# Mutating a minibinder against FliJ

The target is the flagellar export protein FliJ from Alphaproteobacteria.

Target sequence: MTHDRIDDLSTVAEAVFQREHQKLHPVLQREARLLQQLARLDSQLTEVRSTSTQADGYHVTGADLLWHSWESATRRTLNIELAQLRSQKLEAMERLREAFGRKQAVSDLSRRLQDHKRRGAIQNP

Starting binder sequence: MSLSEILDKIEELAESSDEDDREKAKKFLDLLFELIENLAADDDEDPEELLEQIIEYVAEKMENS

Computed backbone of the complex, before any changes:
Amino acid sequence: MTHDRIDDLSTVAEAVFQREHQKLHPVLQREARLLQQLARLDSQLTEVRSTSTQADGYHVTGADLLWHSWESATRRTLNIELAQLRSQKLEAMERLREAFGRKQAVSDLSRRLQDHKRRGAIQNP
Amino acid sequence: MSLSEILDKIEELAESSDEDDREKAKKFLDLLFELIENLAADDDEDPEELLEQIIEYVAEKMENS
């Protein structure tokens, strides 16, 4: 009776763990997108610098200045969002670790209950 | 109240459209697991008796909420 009920608790602990794991997925996806956007800015900046060094100083235009201003502001915004997101990621990972620990504790208890029942059955002729 | 009945009530609360009920479900499930974690860390010789005490305590809290 009690042993069967601990299997129900194990099922609940697994479900909770899977739910916390699922909550982490959108955070990881958002992090990947922010990092990809930053990588695109890095590539664009490299291309702009390469183009500028090939042209003489008289080819700097208003469009170049606007792009650098946009790039700087955009990079700052993305880095702020990434920092905030990484805080959320740490919180989600902490909850996932807690859910895993609970799952392991139920597994350990189930093993102890099974061992205790076996020892009791052997010792009580 | 049995462990199965506790888990059934927690599941019912968790599936409720009422946010207060869902928070209660989380609170009771957290309490149950916290007590189980303490039991698992303790090498007491009678884990079945301690589990029954945990079940009774959680059931009492659920009735008084």

Every structure and binding effect described here is a computed prediction rather than a measurement.

## 1. Asp46Ile

Problem: The binder's loop residue Asp46 only grazes the target's His116. Which way does predicted affinity move with Asp46Ile?

Solution: Sharply downward. The candidate has no reliable binding position, and the starting design remains the incumbent. So faint a contact cannot explain the drop, but aspartate may help shape the loop.

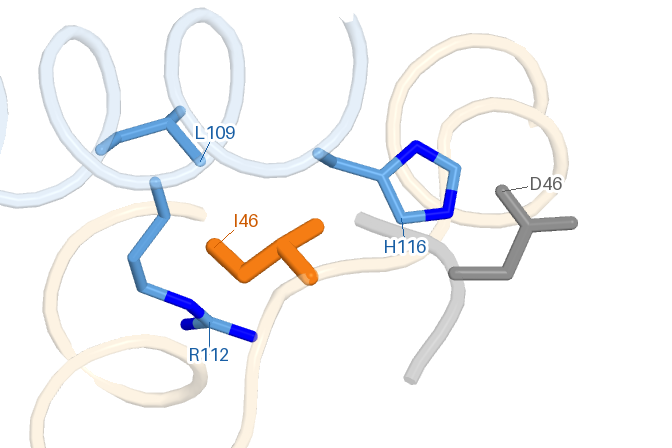
Asp46Ile laid onto the earlier design's pose near Leu109, Arg112 and His116, with the old side chain gray, the new one orange and target residues blue. These views use one predicted model apiece and draw its polar contacts as dashes; the discussion ignores those that don't recur across predictions.

## 2. Ser4Trp

Problem: Ser4, in the binder's first helix, rests against the target's Arg5. What happens to binding with Ser4Trp?

Solution: Predicted binding deteriorates, and the placement becomes uncertain. A bulky ring probably fits poorly at this charged edge of the site.

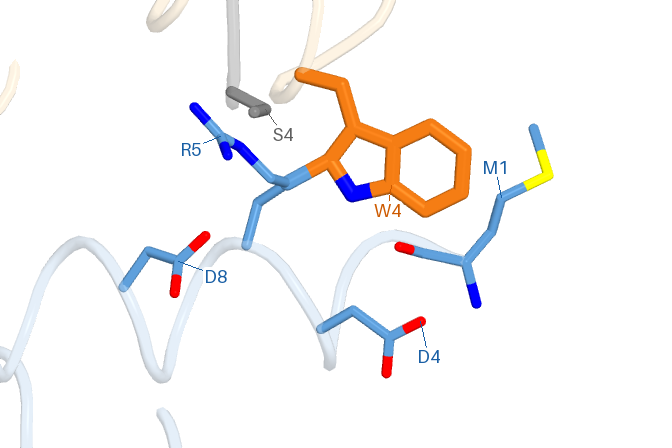
Ser4Trp beside the target's Met1, Asp4, Arg5 and Asp8.

## 3. Phe33Ala

Problem: Phe33, in the binder's second helix, nestles among the target's Leu9, Val12, Ala13, Arg102 and Val106. Does Phe33Ala outperform the incumbent?

Solution: No, it is predicted to underperform, with no dependable docking position. A methyl group likely leaves this largely hydrophobic patch unfilled.

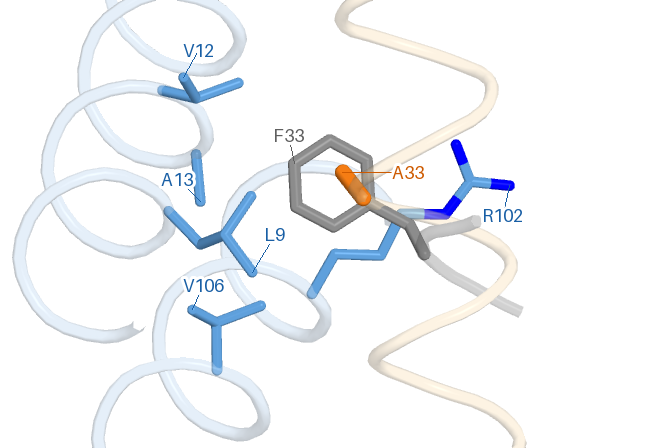
Phe33Ala with the target's Leu9, Val12, Ala13, Arg102 and Val106.

## 4. Phe33Ile

Problem: Phe33Ile puts a branched hydrophobic residue where the binder's ring meets that same patch. Where does predicted affinity go?

Solution: Downward, and the complex is again uncertain. Hydrophobicity alone seems insufficient, perhaps because isoleucine lacks the reach of phenylalanine.

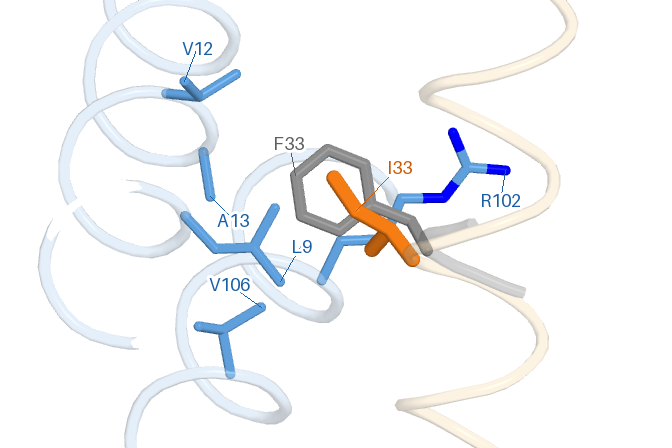
Phe33Ile facing the target's Leu9, Val12, Ala13, Arg102 and Val106.

## 5. Asp42Ser

Problem: The binder's loop residue Asp42 makes a backbone hydrogen bond to the target's Arg112. How does binding respond to Asp42Ser?

Solution: Predicted binding improves, and this candidate becomes the incumbent. Ser42 keeps the backbone bond, while the binder's Ser4 gains a hydrogen bond to the target's Asp8. Serine may relieve charge crowding in an acidic loop, though the local contacts show no cause.

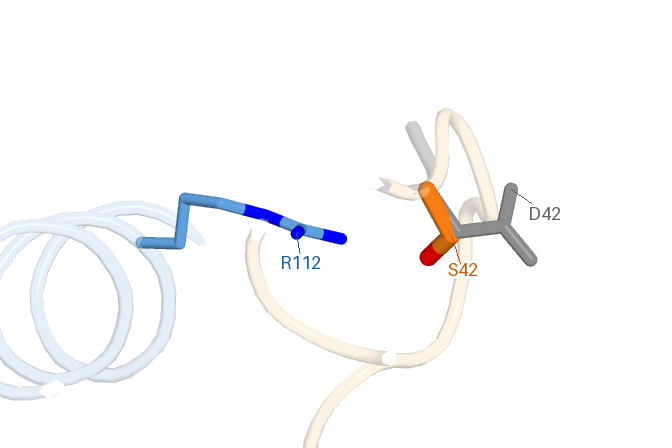
Asp42Ser next to the target's Arg112.

## 6. Glu48Arg

Problem: Glu48, in the binder's third helix, brushes the target's Leu113. Is Glu48Arg a better binder than the incumbent?

Solution: No, it is predicted to be worse. Arg48 still only brushes Leu113, and a salt bridge gained between the binder's Glu37 and the target's Arg102 does not compensate. The reversed charge may clash with this basic stretch of the target.

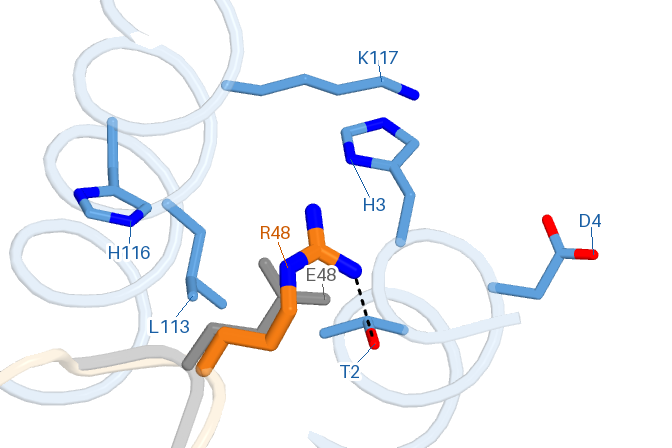
Glu48Arg with the target's Thr2, His3, Asp4, Leu113, His116 and Lys117.

## 7. Glu48Ile

Problem: Glu48Ile turns the same binder residue hydrophobic, at its light contact with the target's Leu113. Which way does predicted affinity move?

Solution: Steeply downward, with no convincing arrangement of the complex. Both replacements remove a negative charge, which may suit the target's nearby Lys117 or stabilize the start of the binder's helix.

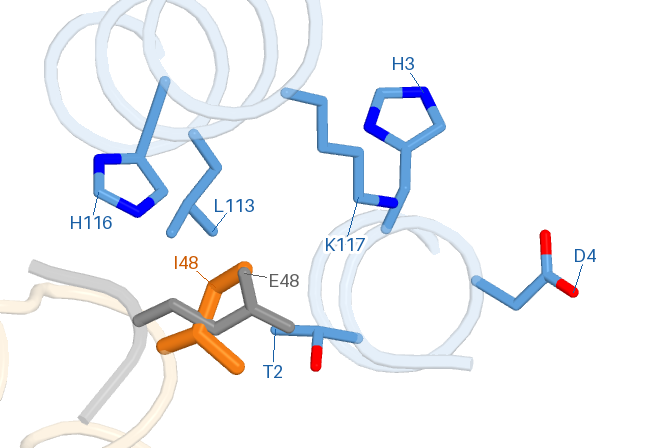
Glu48Ile near the target's Thr2, His3, Asp4, Leu113, His116 and Lys117.

## 8. Leu29Lys

Problem: Leu29, in the binder's second helix, leans on the target's Val12. What does Leu29Lys do to binding?

Solution: Predicted binding deteriorates greatly, and the binder has no settled position. A charge against this nonpolar surface would likely lose water contacts without gaining a partner.

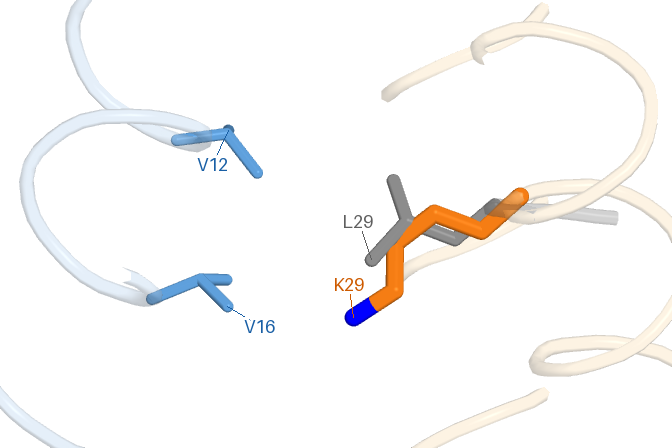
Leu29Lys opposite the target's Val12 and Val16.

## 9. Glu52Thr

Problem: Glu52, in the binder's third helix, has no consistent target contact in the incumbent. Does Glu52Thr come out ahead?

Solution: No, predicted performance is on par, so the incumbent stays. Thr52 just reaches the target's Arg5, apparently too lightly to matter.

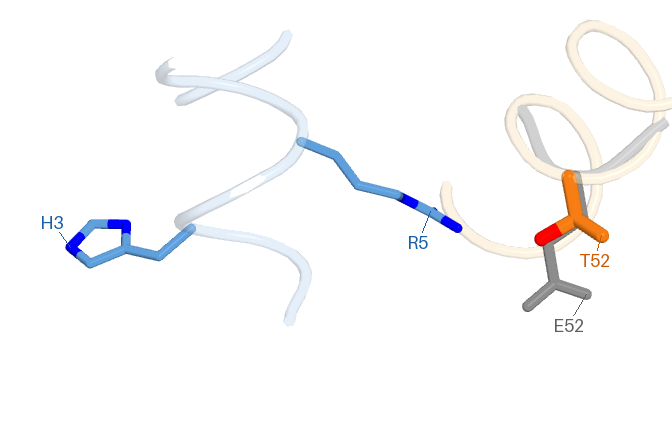
Glu52Thr near the target's His3 and Arg5.

## 10. Ser17Asp/Asn38Glu/Ile55Val

Problem: The binder's Ser17 (loop), Asn38 (second helix) and Ile55 (third helix) make no lasting contact with the target. Where does predicted affinity go with Ser17Asp/Asn38Glu/Ile55Val?

Solution: It stays about level, and the mutations are not kept. The new residues do not engage the target either, which probably explains the indifference.

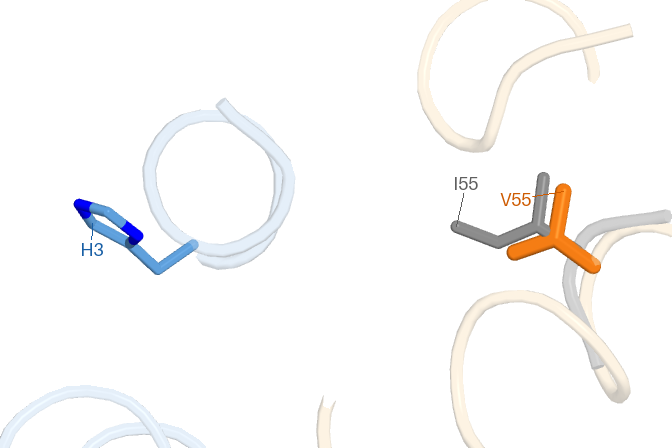
Ile55Val with the target's His3.

## 11. Asp30Met

Problem: Asp30, in the binder's second helix, forms a salt bridge with the target's Arg102. What happens to binding with Asp30Met?

Solution: Predicted binding falls off badly, and the placement is unreliable. Uncharged methionine cannot replace the salt bridge, which may help hold the helix in register.

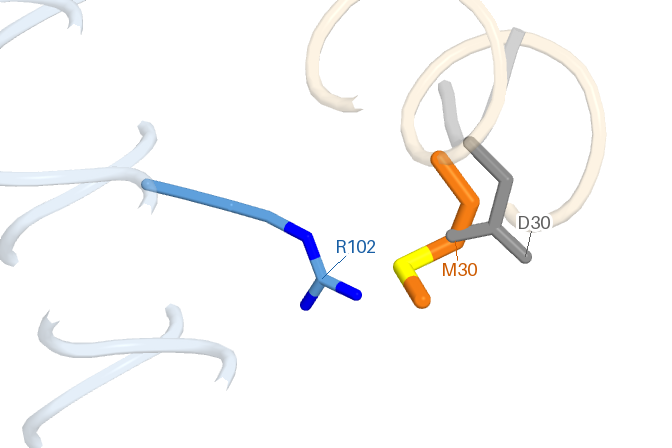
Asp30Met beside the target's Arg102.

## 12. Asp30Tyr

Problem: Asp30Tyr offers the target's Arg102 an aromatic ring in place of the binder's salt-bridging carboxylate. Does it beat the incumbent?

Solution: No, it is predicted to trail far behind, without a credible binding mode. Tyrosine can stack against arginine, but both results here suggest that the negative charge matters.

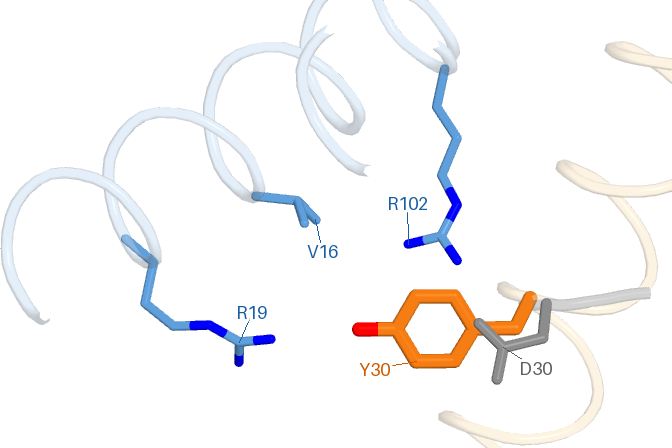
Asp30Tyr with the target's Val16, Arg19 and Arg102.

## 13. Asp30Tyr/Phe33Val/Ile36Val

Problem: Along the binder's second helix, Asp30 pairs with the target's Arg102, Phe33 covers the patch around Val12 and Val106, and Ile36 touches Leu9 and Leu109. Which way does Asp30Tyr/Phe33Val/Ile36Val move predicted affinity?

Solution: Far downward, leaving the complex poorly defined. Asp30Tyr is damaging enough alone, so any cost from the smaller valines cannot be separated out.

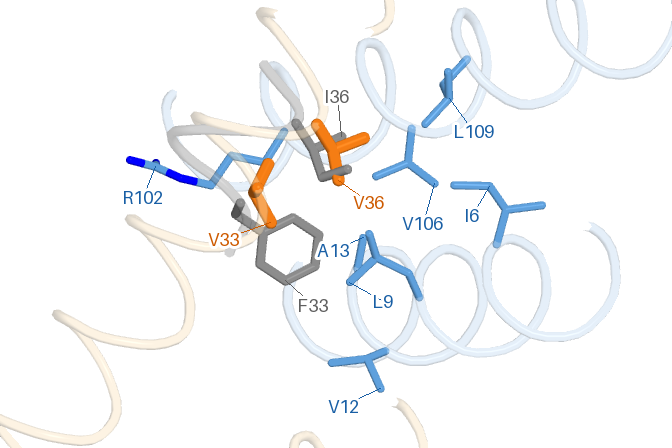
Phe33Val and Ile36Val with the target's Ile6, Leu9, Val12, Ala13, Arg102, Val106 and Leu109.

## 14. Phe33Ile

Problem: In the incumbent carrying Ser42, the binder's Phe33 still contacts the target's Leu9, Val12, Ala13, Arg102 and Val106. How does binding respond to Phe33Ile in this background?

Solution: Predicted binding deteriorates severely, again with no trustworthy placement. The loop mutation does not seem to make up for a shorter, branched side chain here.

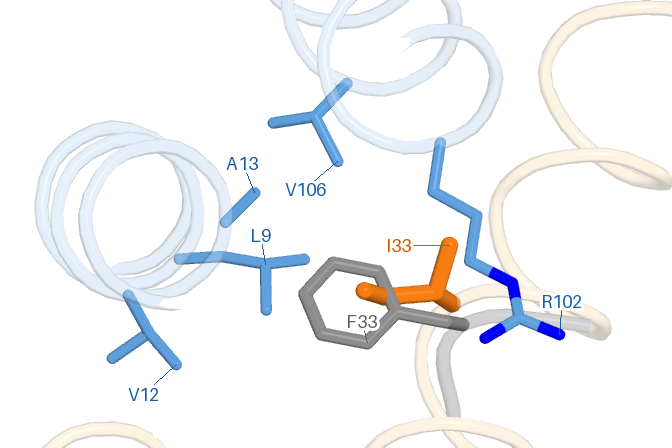
Phe33Ile among the target's Leu9, Val12, Ala13, Arg102 and Val106.

## 15. Ala40Val

Problem: Ala40, at the end of the binder's second helix, sits against the target's Ala105. Does Ala40Val outperform the incumbent?

Solution: Yes, it is predicted to bind better and becomes the incumbent. Val40 contacts the target's Ala105, Asp108 and Leu109, and its backbone hydrogen-bonds to Arg112. The binder's Leu51 now reaches Leu109, while its Ile36 loses Leu109 and its Glu37 loses Ala105. The added methyl groups probably fill space that alanine leaves open.

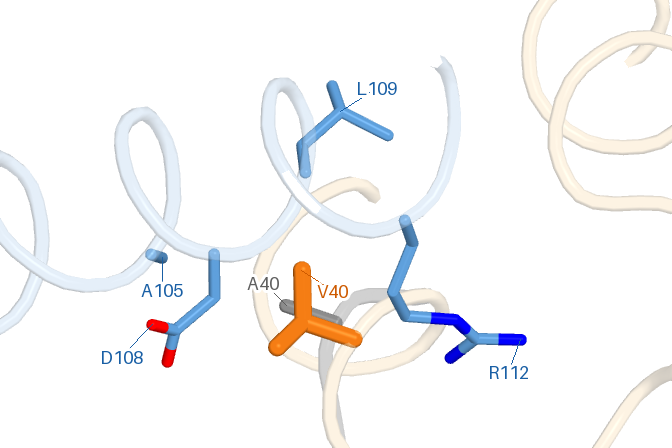
Ala40Val against the target's Ala105, Asp108, Leu109 and Arg112.

## 16. Leu29Phe/Asp30Glu/Pro47Thr

Problem: The binder's Leu29 touches the target's Val12, and Asp30 pairs with Arg102. Pro47, starting the binder's third helix, lies against the target's Arg112, Leu113 and His116. Where does predicted affinity go with Leu29Phe/Asp30Glu/Pro47Thr?

Solution: Sharply downward, with no well-defined complex. Losing proline's rigid ring or lengthening the acid could disturb the fit, but no single mutation can be blamed.

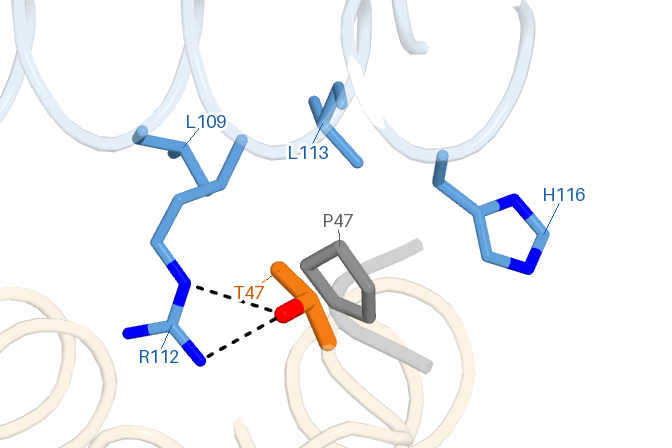
Pro47Thr with the target's Leu109, Arg112, Leu113 and His116.

## 17. Leu51Tyr

Problem: Leu51, in the binder's third helix, rests on the target's Leu109. What happens to binding with Leu51Tyr?

Solution: Predicted binding deteriorates. Tyr51 touches the target's Ile6 as well as Leu109, and the binder's Ile36 regains Leu109. However, its Phe33 loses the target's Val12 and its Pro47 loses Arg112. The larger ring may nudge the binder away from better contacts.

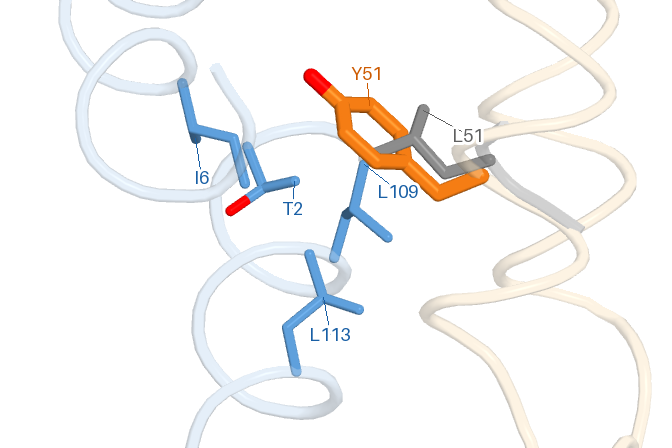
Leu51Tyr near the target's Thr2, Ile6, Leu109 and Leu113.

## 18. Leu29Trp/Phe33Met/Glu49Leu

Problem: The binder's Leu29 meets the target's Val12, and Phe33 spans Leu9, Val12, Ala13, Arg102 and Val106. Glu49, in the binder's third helix, has no regular target contact. Does Leu29Trp/Phe33Met/Glu49Leu beat the incumbent?

Solution: Yes, predicted binding improves, and all three mutations carry forward. Trp29 covers the target's Leu9, Val12, Ala13 and Val16, Met33 keeps Arg102 and Val106, and Leu49 stays out of contact. The binder's Glu52 gains a salt bridge with the target's Arg5, although its Asp30 comes close to the target's similarly charged Glu98. Tryptophan and methionine seem to divide the patch between them, but no mutation earns individual credit.

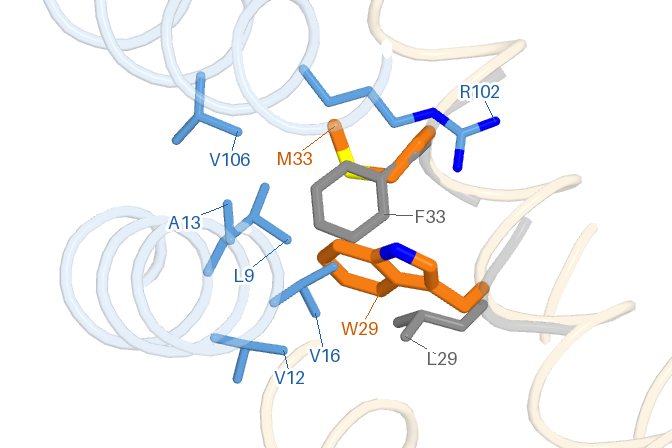
Leu29Trp and Phe33Met with the target's Leu9, Val12, Ala13, Val16, Arg102 and Val106.

## 19. Ser2Asn/Asn38Ala/Glu52Gln

Problem: The binder's Ser2, near its N-terminus, and Asn38 make no persistent target contact, while Glu52 now pairs with the target's Arg5. Which way does Ser2Asn/Asn38Ala/Glu52Gln move predicted affinity?

Solution: Downward, so the incumbent stands. Asn2 grazes the target's Arg5, Gln52 grazes its Met1, and Ala38 stays clear. The lost salt bridge is a plausible, though not isolated, cause. It would also explain why replacing Glu52 makes little difference in candidate 9, where that bridge is absent.

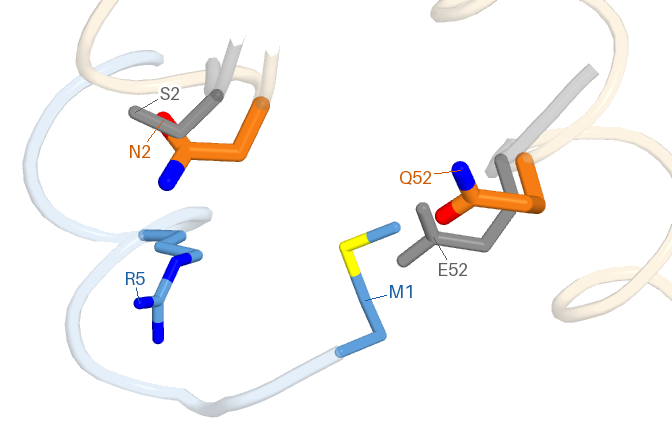
Ser2Asn and Glu52Gln near the target's Met1 and Arg5.

## What FliJ wants from a binder

The best design is candidate 18, which carries Leu29Trp/Phe33Met/Ala40Val/Asp42Ser/Glu49Leu relative to the start. It is predicted to bind far better than the starting design, and its modelled interface is confident.

Final binder sequence: MSLSEILDKIEELAESSDEDDREKAKKFWDLLMELIENLVASDDEDPELLLEQIIEYVAEKMENS

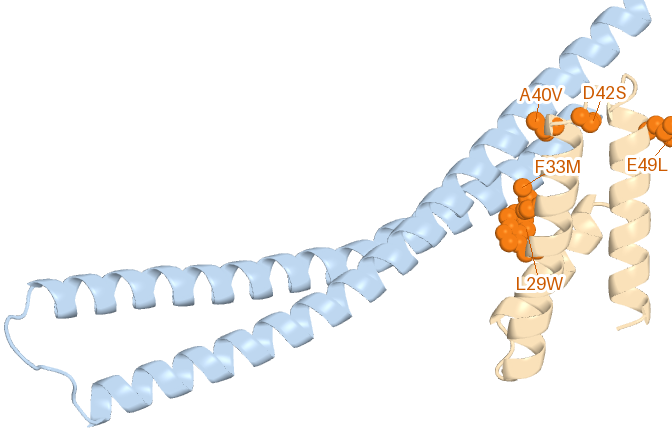
The final complex, with the target pale blue, the binder pale orange and side chains that differ from the start as orange spheres.

The predictions favor full hydrophobic coverage of the target's Leu9, Val12, Ala13, Val16 and Val106. Binder positions 29 and 33 supply it, best as tryptophan with methionine, and the binder's Leu3 and Leu7 also pack against Leu9. Further along, they favor a compact valine at binder position 40 against the target's Ala105 and Leu109.

Around this core, the favored design keeps Asp30 for the target's Arg102, Glu52 for its Arg5 and a small, polar Ser4 for its Asp8. The backbone of binder residues 39, 40, 42 and 44 hydrogen-bonds to the target's Arg112, with serine preferred over aspartate at 42. The binder's Pro47 packs against Arg112, Leu113 and His116, and its Asp46 and Glu48 appear worth keeping despite modest contacts.

In the binder, the predictions argue against lysine at 29, uncharged residues at 30, alanine or isoleucine at 33, bulky rings at 4 or 51, isoleucine at 46 or 48, and arginine at 48.